# Mutating a minibinder against a PrcB C-terminal domain-containing protein

The target is the PrcB C-terminal domain-containing protein of Methylomonas methanica: MSAISVILVIFTASDTYASQPDLGAIQHRFVEMGVGVERHHINSEEQWRAFWARFAMSDPPNIDFRNNDILVVLGGTQGSGGYSIHIKDVDSRPHRTVVRLLVCHPPKDSTEVTEVTSPYDVVLAPKLATPIDWITIEGCNQ

The starting binder is: MLLVRISGNGSKFELFDSDKEDGLIYPIELEDEEDAERLMKIIGTSSSEELIRKVEEFLEEVESR

Structure prediction before any mutation:
Amino acid sequence: MSAISVILVIFTASDTYASQPDLGAIQHRFVEMGVGVERHHINSEEQWRAFWARFAMSDPPNIDFRNNDILVVLGGTQGSGGYSIHIKDVDSRPHRTVVRLLVCHPPKDSTEVTEVTSPYDVVLAPKLATPIDWITIEGCNQ
Amino acid sequence: MLLVRISGNGSKFELFDSDKEDGLIYPIELEDEEDAERLMKIIGTSSSEELIRKVEEFLEEVESR
């Protein structure tokens, strides 16, 4: 068991070029464009480029889909903070994969600021068997 | 299974083992966009067998600067 946990905070001058290439660029676009509840198993370059093109003009990061898949879950655009969605567990089996999602909502009497948000989670995984069974667990206690 | 969560507009990476309750191996936050792009490439092109080694080599390089 490796006990090495590295929290690396590196402060450098941020310099952005017109051809900015990053996964992060599309994440803030989820709020800007408005999205619904979506669950994506991206297992090819074609699927990855199609997903990326909804949000950005740039090329996506290069992913080797011979060895890797991407899971993207979008919780939908919300009128407040306090919402989250996370891929909690990925259980790959010979003929299917079970993905458990944890979806949290703000408490009824929450003091969350009214602002537009789009909760999401993006996870790279090894190749996953299809189909994907998406299991949603509501609430922050499991 | 070994997973990598990407957040913080592409600047945060979490390597974790989804088979364990406390499976977090590396929480990584990078301020430099070039470093984040490099790590993304390493993660996106590595097999599960090589991933931890390559991430550790990357982190050692970054820390040496």

Every structure and every verdict on binding here comes from computation, not from experiment.

## Serine 7 to asparagine, proline 27 to leucine, glutamate 33 to asparagine

In the binder, Ser7 grazes target Gln27 and Tyr120, Pro27 has no steady partner, and helical Glu33 lies near target Asp22. What comes of changing all three?

Predicted affinity increases, and this mutant becomes the running best. Binder Asn33 packs on target Gln20, while the other new residues make only light contact. Relief of repulsion between acids may help, though no mutation is tested alone.

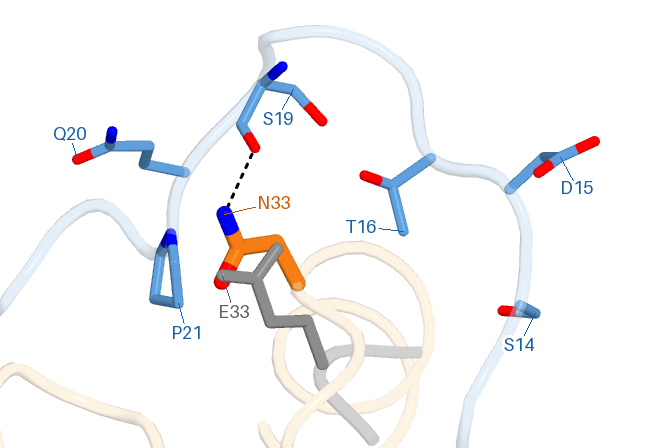
Glutamate 33 to asparagine, with the old side chain gray, the new one orange, and target residues including Ser19, Gln20 and Pro21 blue. Throughout, dashed lines are the polar contacts of just the one model drawn; the text follows the consensus of the predictions, so the two can differ.

## Serine 47 to alanine

Does the binder need the hydroxyl of Ser47, a loop residue resting against target Asn67?

Alanine is predicted to be tolerated, and the running best stands. It only brushes target Asn67, so the closer contact seems dispensable.

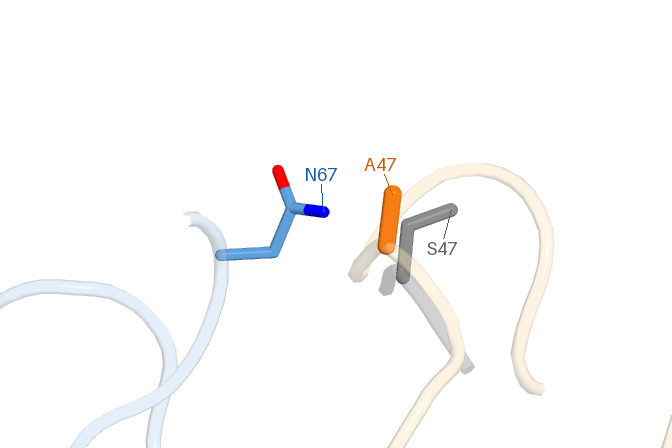
Serine 47 to alanine, beside target Asn67.

## Isoleucine 25 to leucine

Ile25, in the binder's third strand, forms a backbone hydrogen bond with target Val6. How does its isomer fare?

Predicted affinity hardly moves, and leucine is not kept. The hydrogen bond fades to a light touch, suggesting that this pairing contributes little.

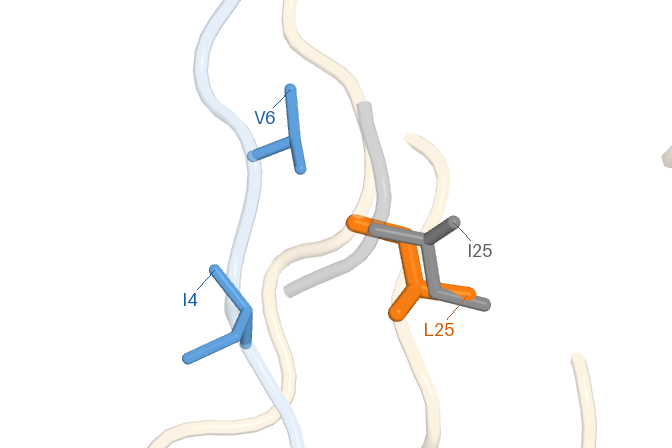
Isoleucine 25 to leucine, near target Ile4 and Val6.

## Leucine 24 to lysine, isoleucine 25 to arginine, glutamate 31 to arginine

Binder Leu24 and Ile25 hydrogen-bond through their backbones to target Ser5 and Val6, and Glu31 packs on target Phe11. What if all become basic?

The predicted effect is strongly negative. Both hydrogen bonds disappear, although binder Arg31 still meets target Phe11. Added charge may suit this largely hydrophobic stretch poorly, but the blame cannot be divided.

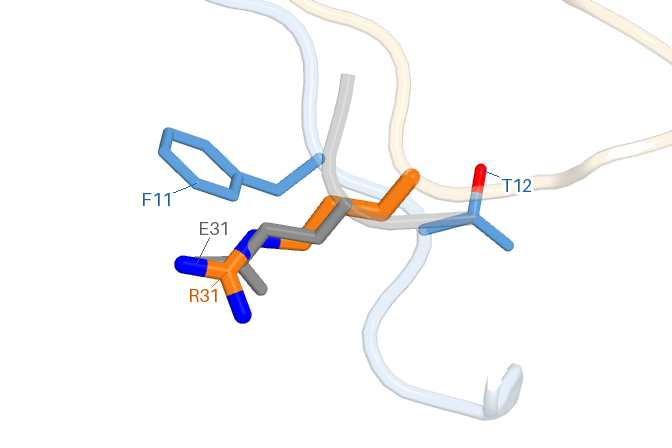
Glutamate 31 to arginine, with target Phe11 and Thr12.

## Methionine 40 to glutamate

From the binder's helix, Met40 reaches target Pro61 and Leu124. What does an acid do here?

It is predicted to be very damaging. Glutamate keeps target Pro61 but loses Leu124, and the binder shifts. Placing a carboxylate against these nonpolar side chains probably costs it water without offering a partner.

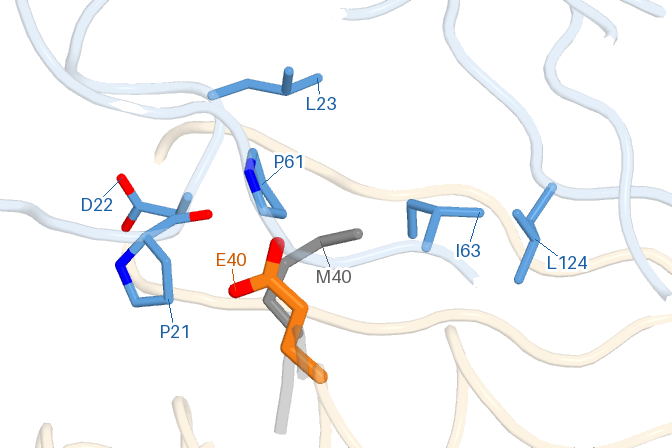
Methionine 40 to glutamate, among target Leu23, Pro61, Ile63 and Leu124.

## Methionine 1 to asparagine, aspartate 22 to glutamine, alanine 36 to isoleucine

Binder Met1 nestles against target Val90, Ser92, Pro126 and Leu128, Asp22 has no lasting contact, and Ala36 skims target Pro21. How does replacing them turn out?

Predicted affinity decreases sharply. The mutant cannot be placed reliably on the target, so its contacts are unknown. Losing methionine's hydrophobic packing is one plausible cause, though the other mutations may contribute.

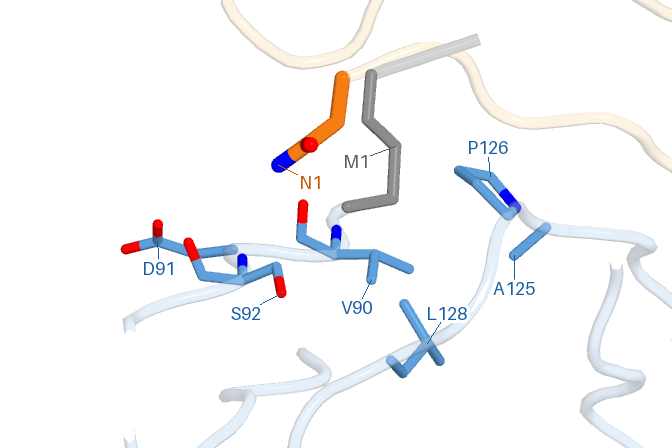
Methionine 1 to asparagine, overlaid on the earlier pose, near target Val90, Ser92, Pro126 and Leu128.

## Valine 4 to leucine, leucine 24 to valine, leucine 30 to isoleucine

Binder Val4 pairs its backbone with target Leu124, Leu24 hydrogen-bonds to target Ser5, and Leu30 leans on target Ile10. Are these hydrophobic residues interchangeable?

The combination is predicted to be highly damaging. Binder Leu4 adds packing on target Leu124, but the other two contacts lapse. The pose moves, and binder Gly44 loses its bond to target Asp64. Shape seems to matter even when chemistry is conserved.

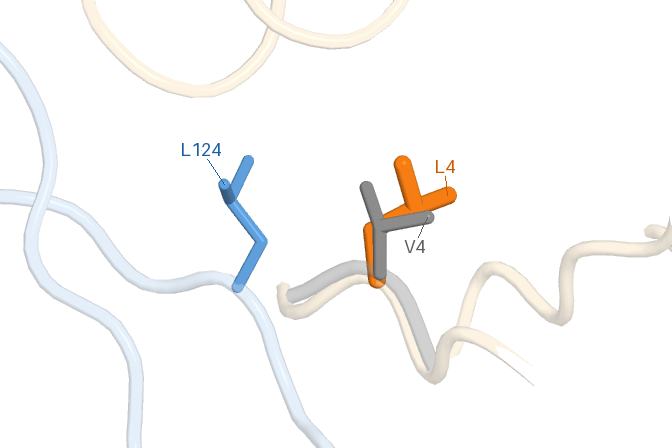
Valine 4 to leucine, against target Leu124.

## Valine 4 to isoleucine

What happens when only Val4 grows, in the binder's first strand alongside target Leu124?

Predicted affinity decreases. Isoleucine keeps the backbone bond and adds packing on target Leu124, so the contacts do not explain the loss. As with leucine, the extra bulk may fit poorly.

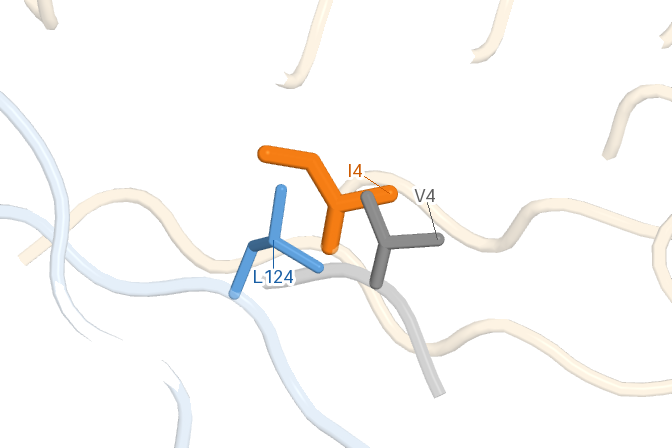
Valine 4 to isoleucine, next to target Leu124.

## Isoleucine 6 to leucine, leucine 24 to isoleucine, glycine 44 to phenylalanine

Binder Ile6 packs on target Leu23 and Leu124 and pairs with Val122. Binder Leu24 bonds to target Ser5, and Gly44 to target Asp64 and Asn68. What follows from mutating them together?

A large decrease in affinity is predicted. Binder Phe44 meets target Pro61 and Ile63 but gives up Asn68, and binder Ile24 loses its contact. In a shifted pose, binder Leu6 and Met40 both miss target Leu124. The ring may push the helix aside, though its role is not isolated.

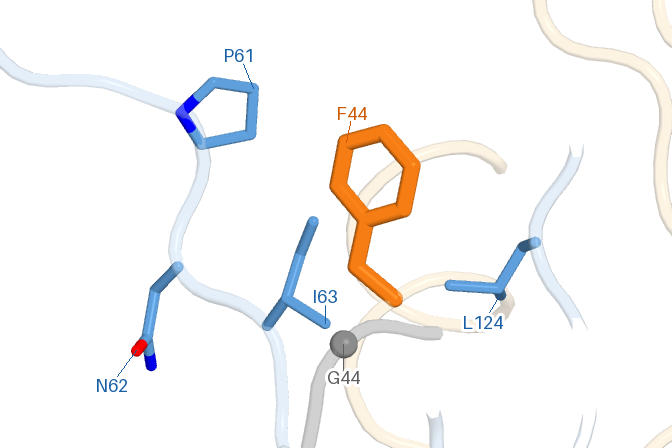
Glycine 44 to phenylalanine, with target Pro61, Asn62, Ile63 and Leu124.

## Isoleucine 6 to phenylalanine, glycine 10 to leucine, asparagine 33 to glutamate

Binder Ile6 sits against target Leu23 and Leu124, Gly10 brushes target Pro21, Leu23 and Gly24, and Asn33 rests on target Gln20. What do two bulkier residues and a restored acid bring?

Their predicted effect is negative. Binder Phe6 trades packing on target Leu23 for Val122, and binder Leu10 reaches target Pro61. Binder Glu33 finds no steady partner, and Met40 parts from target Leu124. These losses may outweigh the added packing.

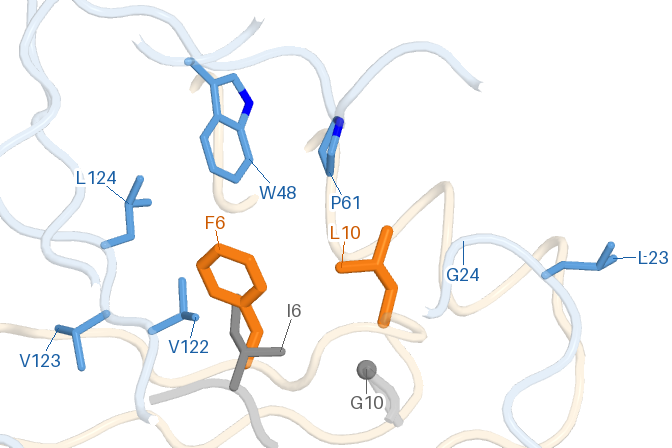
Isoleucine 6 to phenylalanine and glycine 10 to leucine, amid target Leu23, Pro61, Val122 and Leu124.

## Methionine 1 to tyrosine

How does an aromatic ring compare with binder Met1 against target Val90, Ser92, Pro126 and Leu128?

Predicted affinity decreases steeply. Tyrosine hydrogen-bonds to target Ser92 but no longer packs on Val90, whose backbone also loses its bond from binder Ser18. Flexible, nonpolar methionine probably fits this patch more closely.

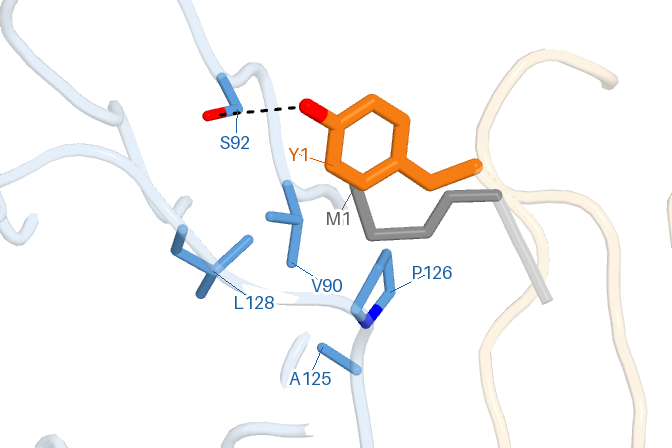
Methionine 1 to tyrosine, by target Val90, Ser92, Pro126 and Leu128.

## Methionine 1 to arginine, leucine 27 to lysine, serine 46 to alanine

Binder Met1 covers the patch around target Pro126, Leu27 skims target Val6 through Val9, and the Ser46 backbone bonds to target Asn68. What does this trio of mutations do?

The predicted effect is severely negative. Binder Arg1 retains methionine's partners and bonds to target Ser92, and binder Lys27 makes only faint contact. The pose shifts, and binder Ala46 lacks the bond to target Asn68. Charge on hydrophobic surfaces could be responsible, as could that missing bond.

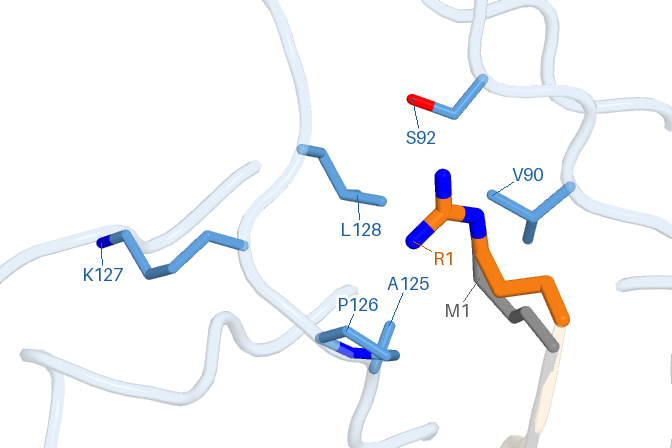
Methionine 1 to arginine, near target Val90, Ser92, Pro126 and Leu128.

## Isoleucine 6 to phenylalanine

What does phenylalanine do by itself in place of binder Ile6, which packs on target Leu23 and Leu124?

It is predicted to be damaging. The ring keeps those partners and adds packing on target Val122, yet binder Met40 loses target Leu124. That loss accompanies every mutant at position 6, suggesting that isoleucine's shape lets strand and helix share this surface.

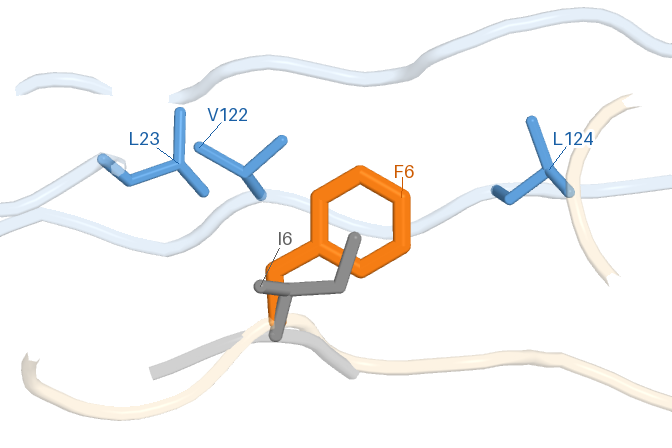
Isoleucine 6 to phenylalanine, with target Leu23, Val122 and Leu124.

## Glutamate 34 to glutamine

Glu34 on the binder's helix lies against target Tyr17. Does neutralizing it matter?

The predicted effect is neutral, so the running best keeps glutamate. Glutamine holds no steady contact, implying that little depends on target Tyr17.

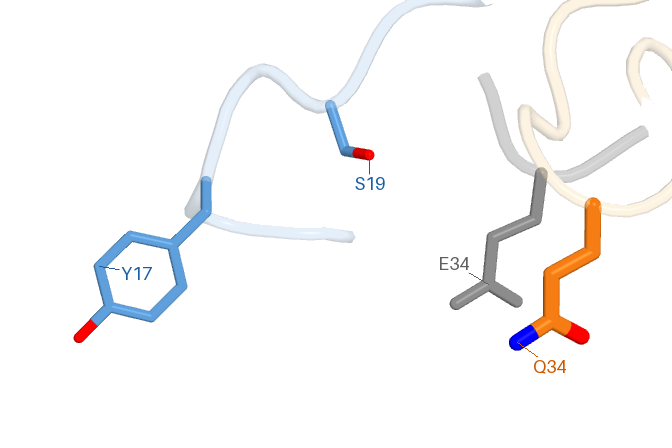
Glutamate 34 to glutamine, near target Tyr17 and Ser19.

## Isoleucine 25 to valine

What if binder Ile25, backbone-bonded to target Val6, is shortened?

Valine is predicted to be tolerated, without displacing the running best. Like leucine, it loses the bond and just grazes target Val6, again suggesting a peripheral contact.

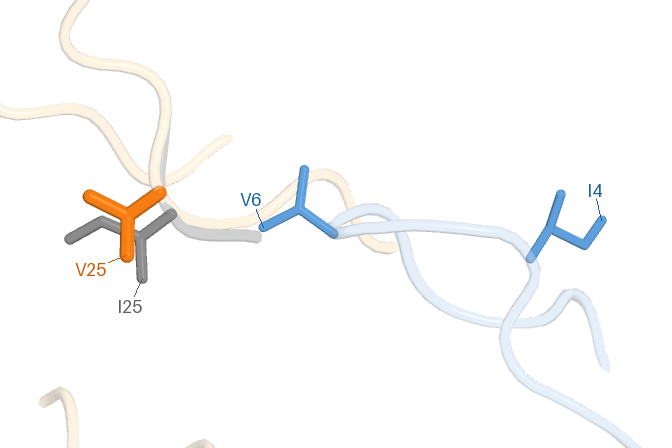
Isoleucine 25 to valine, beside target Ile4 and Val6.

## Glutamate 37 to asparagine

Helical Glu37 of the binder packs on target Gln20 and lies close to target Asp22. How does a shorter, neutral amide perform?

The mutation is predicted to be advantageous and joins the running best. Binder Asn37 packs on target Pro21 and hydrogen-bonds to the backbone of Asp22. Replacing charge repulsion with a hydrogen bond likely explains the gain.

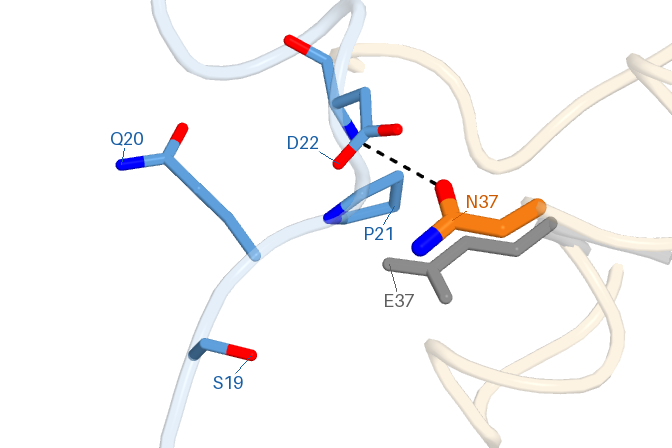
Glutamate 37 to asparagine, alongside target Gln20, Pro21 and Asp22.

## Glycine 44 to tyrosine

The backbone of binder Gly44 bonds to target Asp64 and Asn68. How does the helix respond to a large side chain here?

Predicted affinity decreases drastically, and no dependable pose emerges. Together with the phenylalanine mutant, this suggests that the helix approaches the target too closely to accommodate a ring.

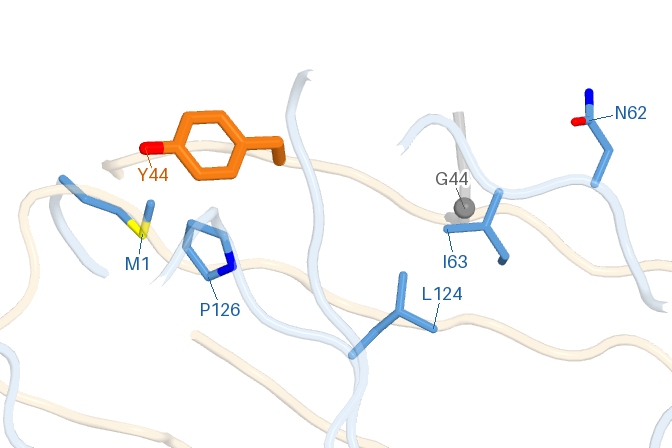
Glycine 44 to tyrosine, superimposed on the earlier pose, near target Asn62, Ile63, Leu124 and Pro126.

## Tyrosine 26 to alanine, glutamate 29 to valine, asparagine 33 to lysine

Binder Tyr26 now has no steady contact, and Glu29 skims target Val9 through Phe11. Binder Asn33 bonds to the backbone of target Ser19 and packs on Gln20 and Pro21. What is the result of replacing them?

The predicted effect is negative. Binder Ala26 and Val29 touch the target only lightly. Binder Lys33 forms a salt bridge with target Asp22, but the Asn33 contacts vanish, as does the bond from binder Asn37. The bridge may not repay these losses, though all three mutations could contribute.

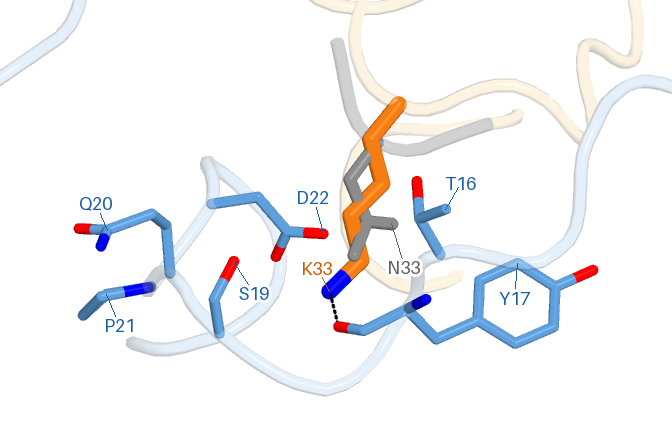
Asparagine 33 to lysine, with target Ser19, Gln20, Pro21 and Asp22.

## The overall best

Which design finishes ahead? It carries serine 7 to asparagine, proline 27 to leucine, glutamate 33 to asparagine and glutamate 37 to asparagine. Its modelled interface is confident, and its predicted affinity exceeds that of the start.

Its sequence is: MLLVRINGNGSKFELFDSDKEDGLIYLIELEDNEDANRLMKIIGTSSSEELIRKVEEFLEEVESR

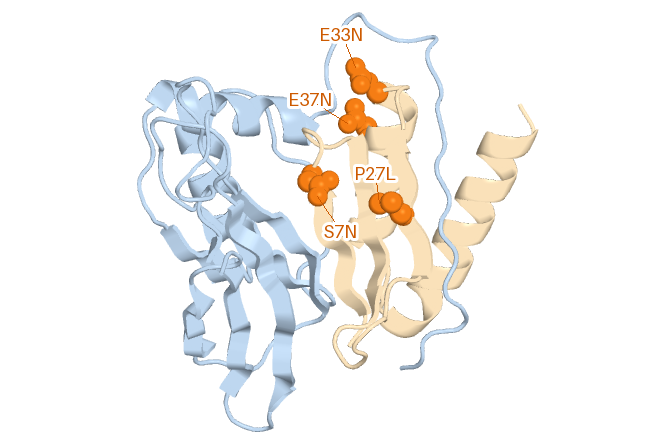
The final complex, with the target pale blue, the binder pale orange and side chains that differ from the start as orange spheres.

## What does this target want from a binder?

The predictions favor a binder strand paired with target Val122 and Leu124, with valine at binder position 4 and isoleucine at 6. Binder Leu3 packs on target Val90, Val123 and Ala125, and binder Arg5 forms a salt bridge with target Asp121, though neither is varied. Methionine is favored at binder position 1, against target Val90, Pro126 and Leu128, and at 40, against target Pro61 and Leu124. Glycine at binder position 44 appears to let the helix approach target Asp64 and Asn68.

Along target Ser19 through Asp22, the predictions favor short, neutral amides at binder positions 33 and 37, with the clearer evidence at 37. Binder positions 25, 34 and 47 accept conservative changes.

The predictions argue against acids near target Asp22 or at binder position 40, extra bulk at binder position 4, and aromatic rings at 1, 6 or 44, even where the new side chain adds a contact.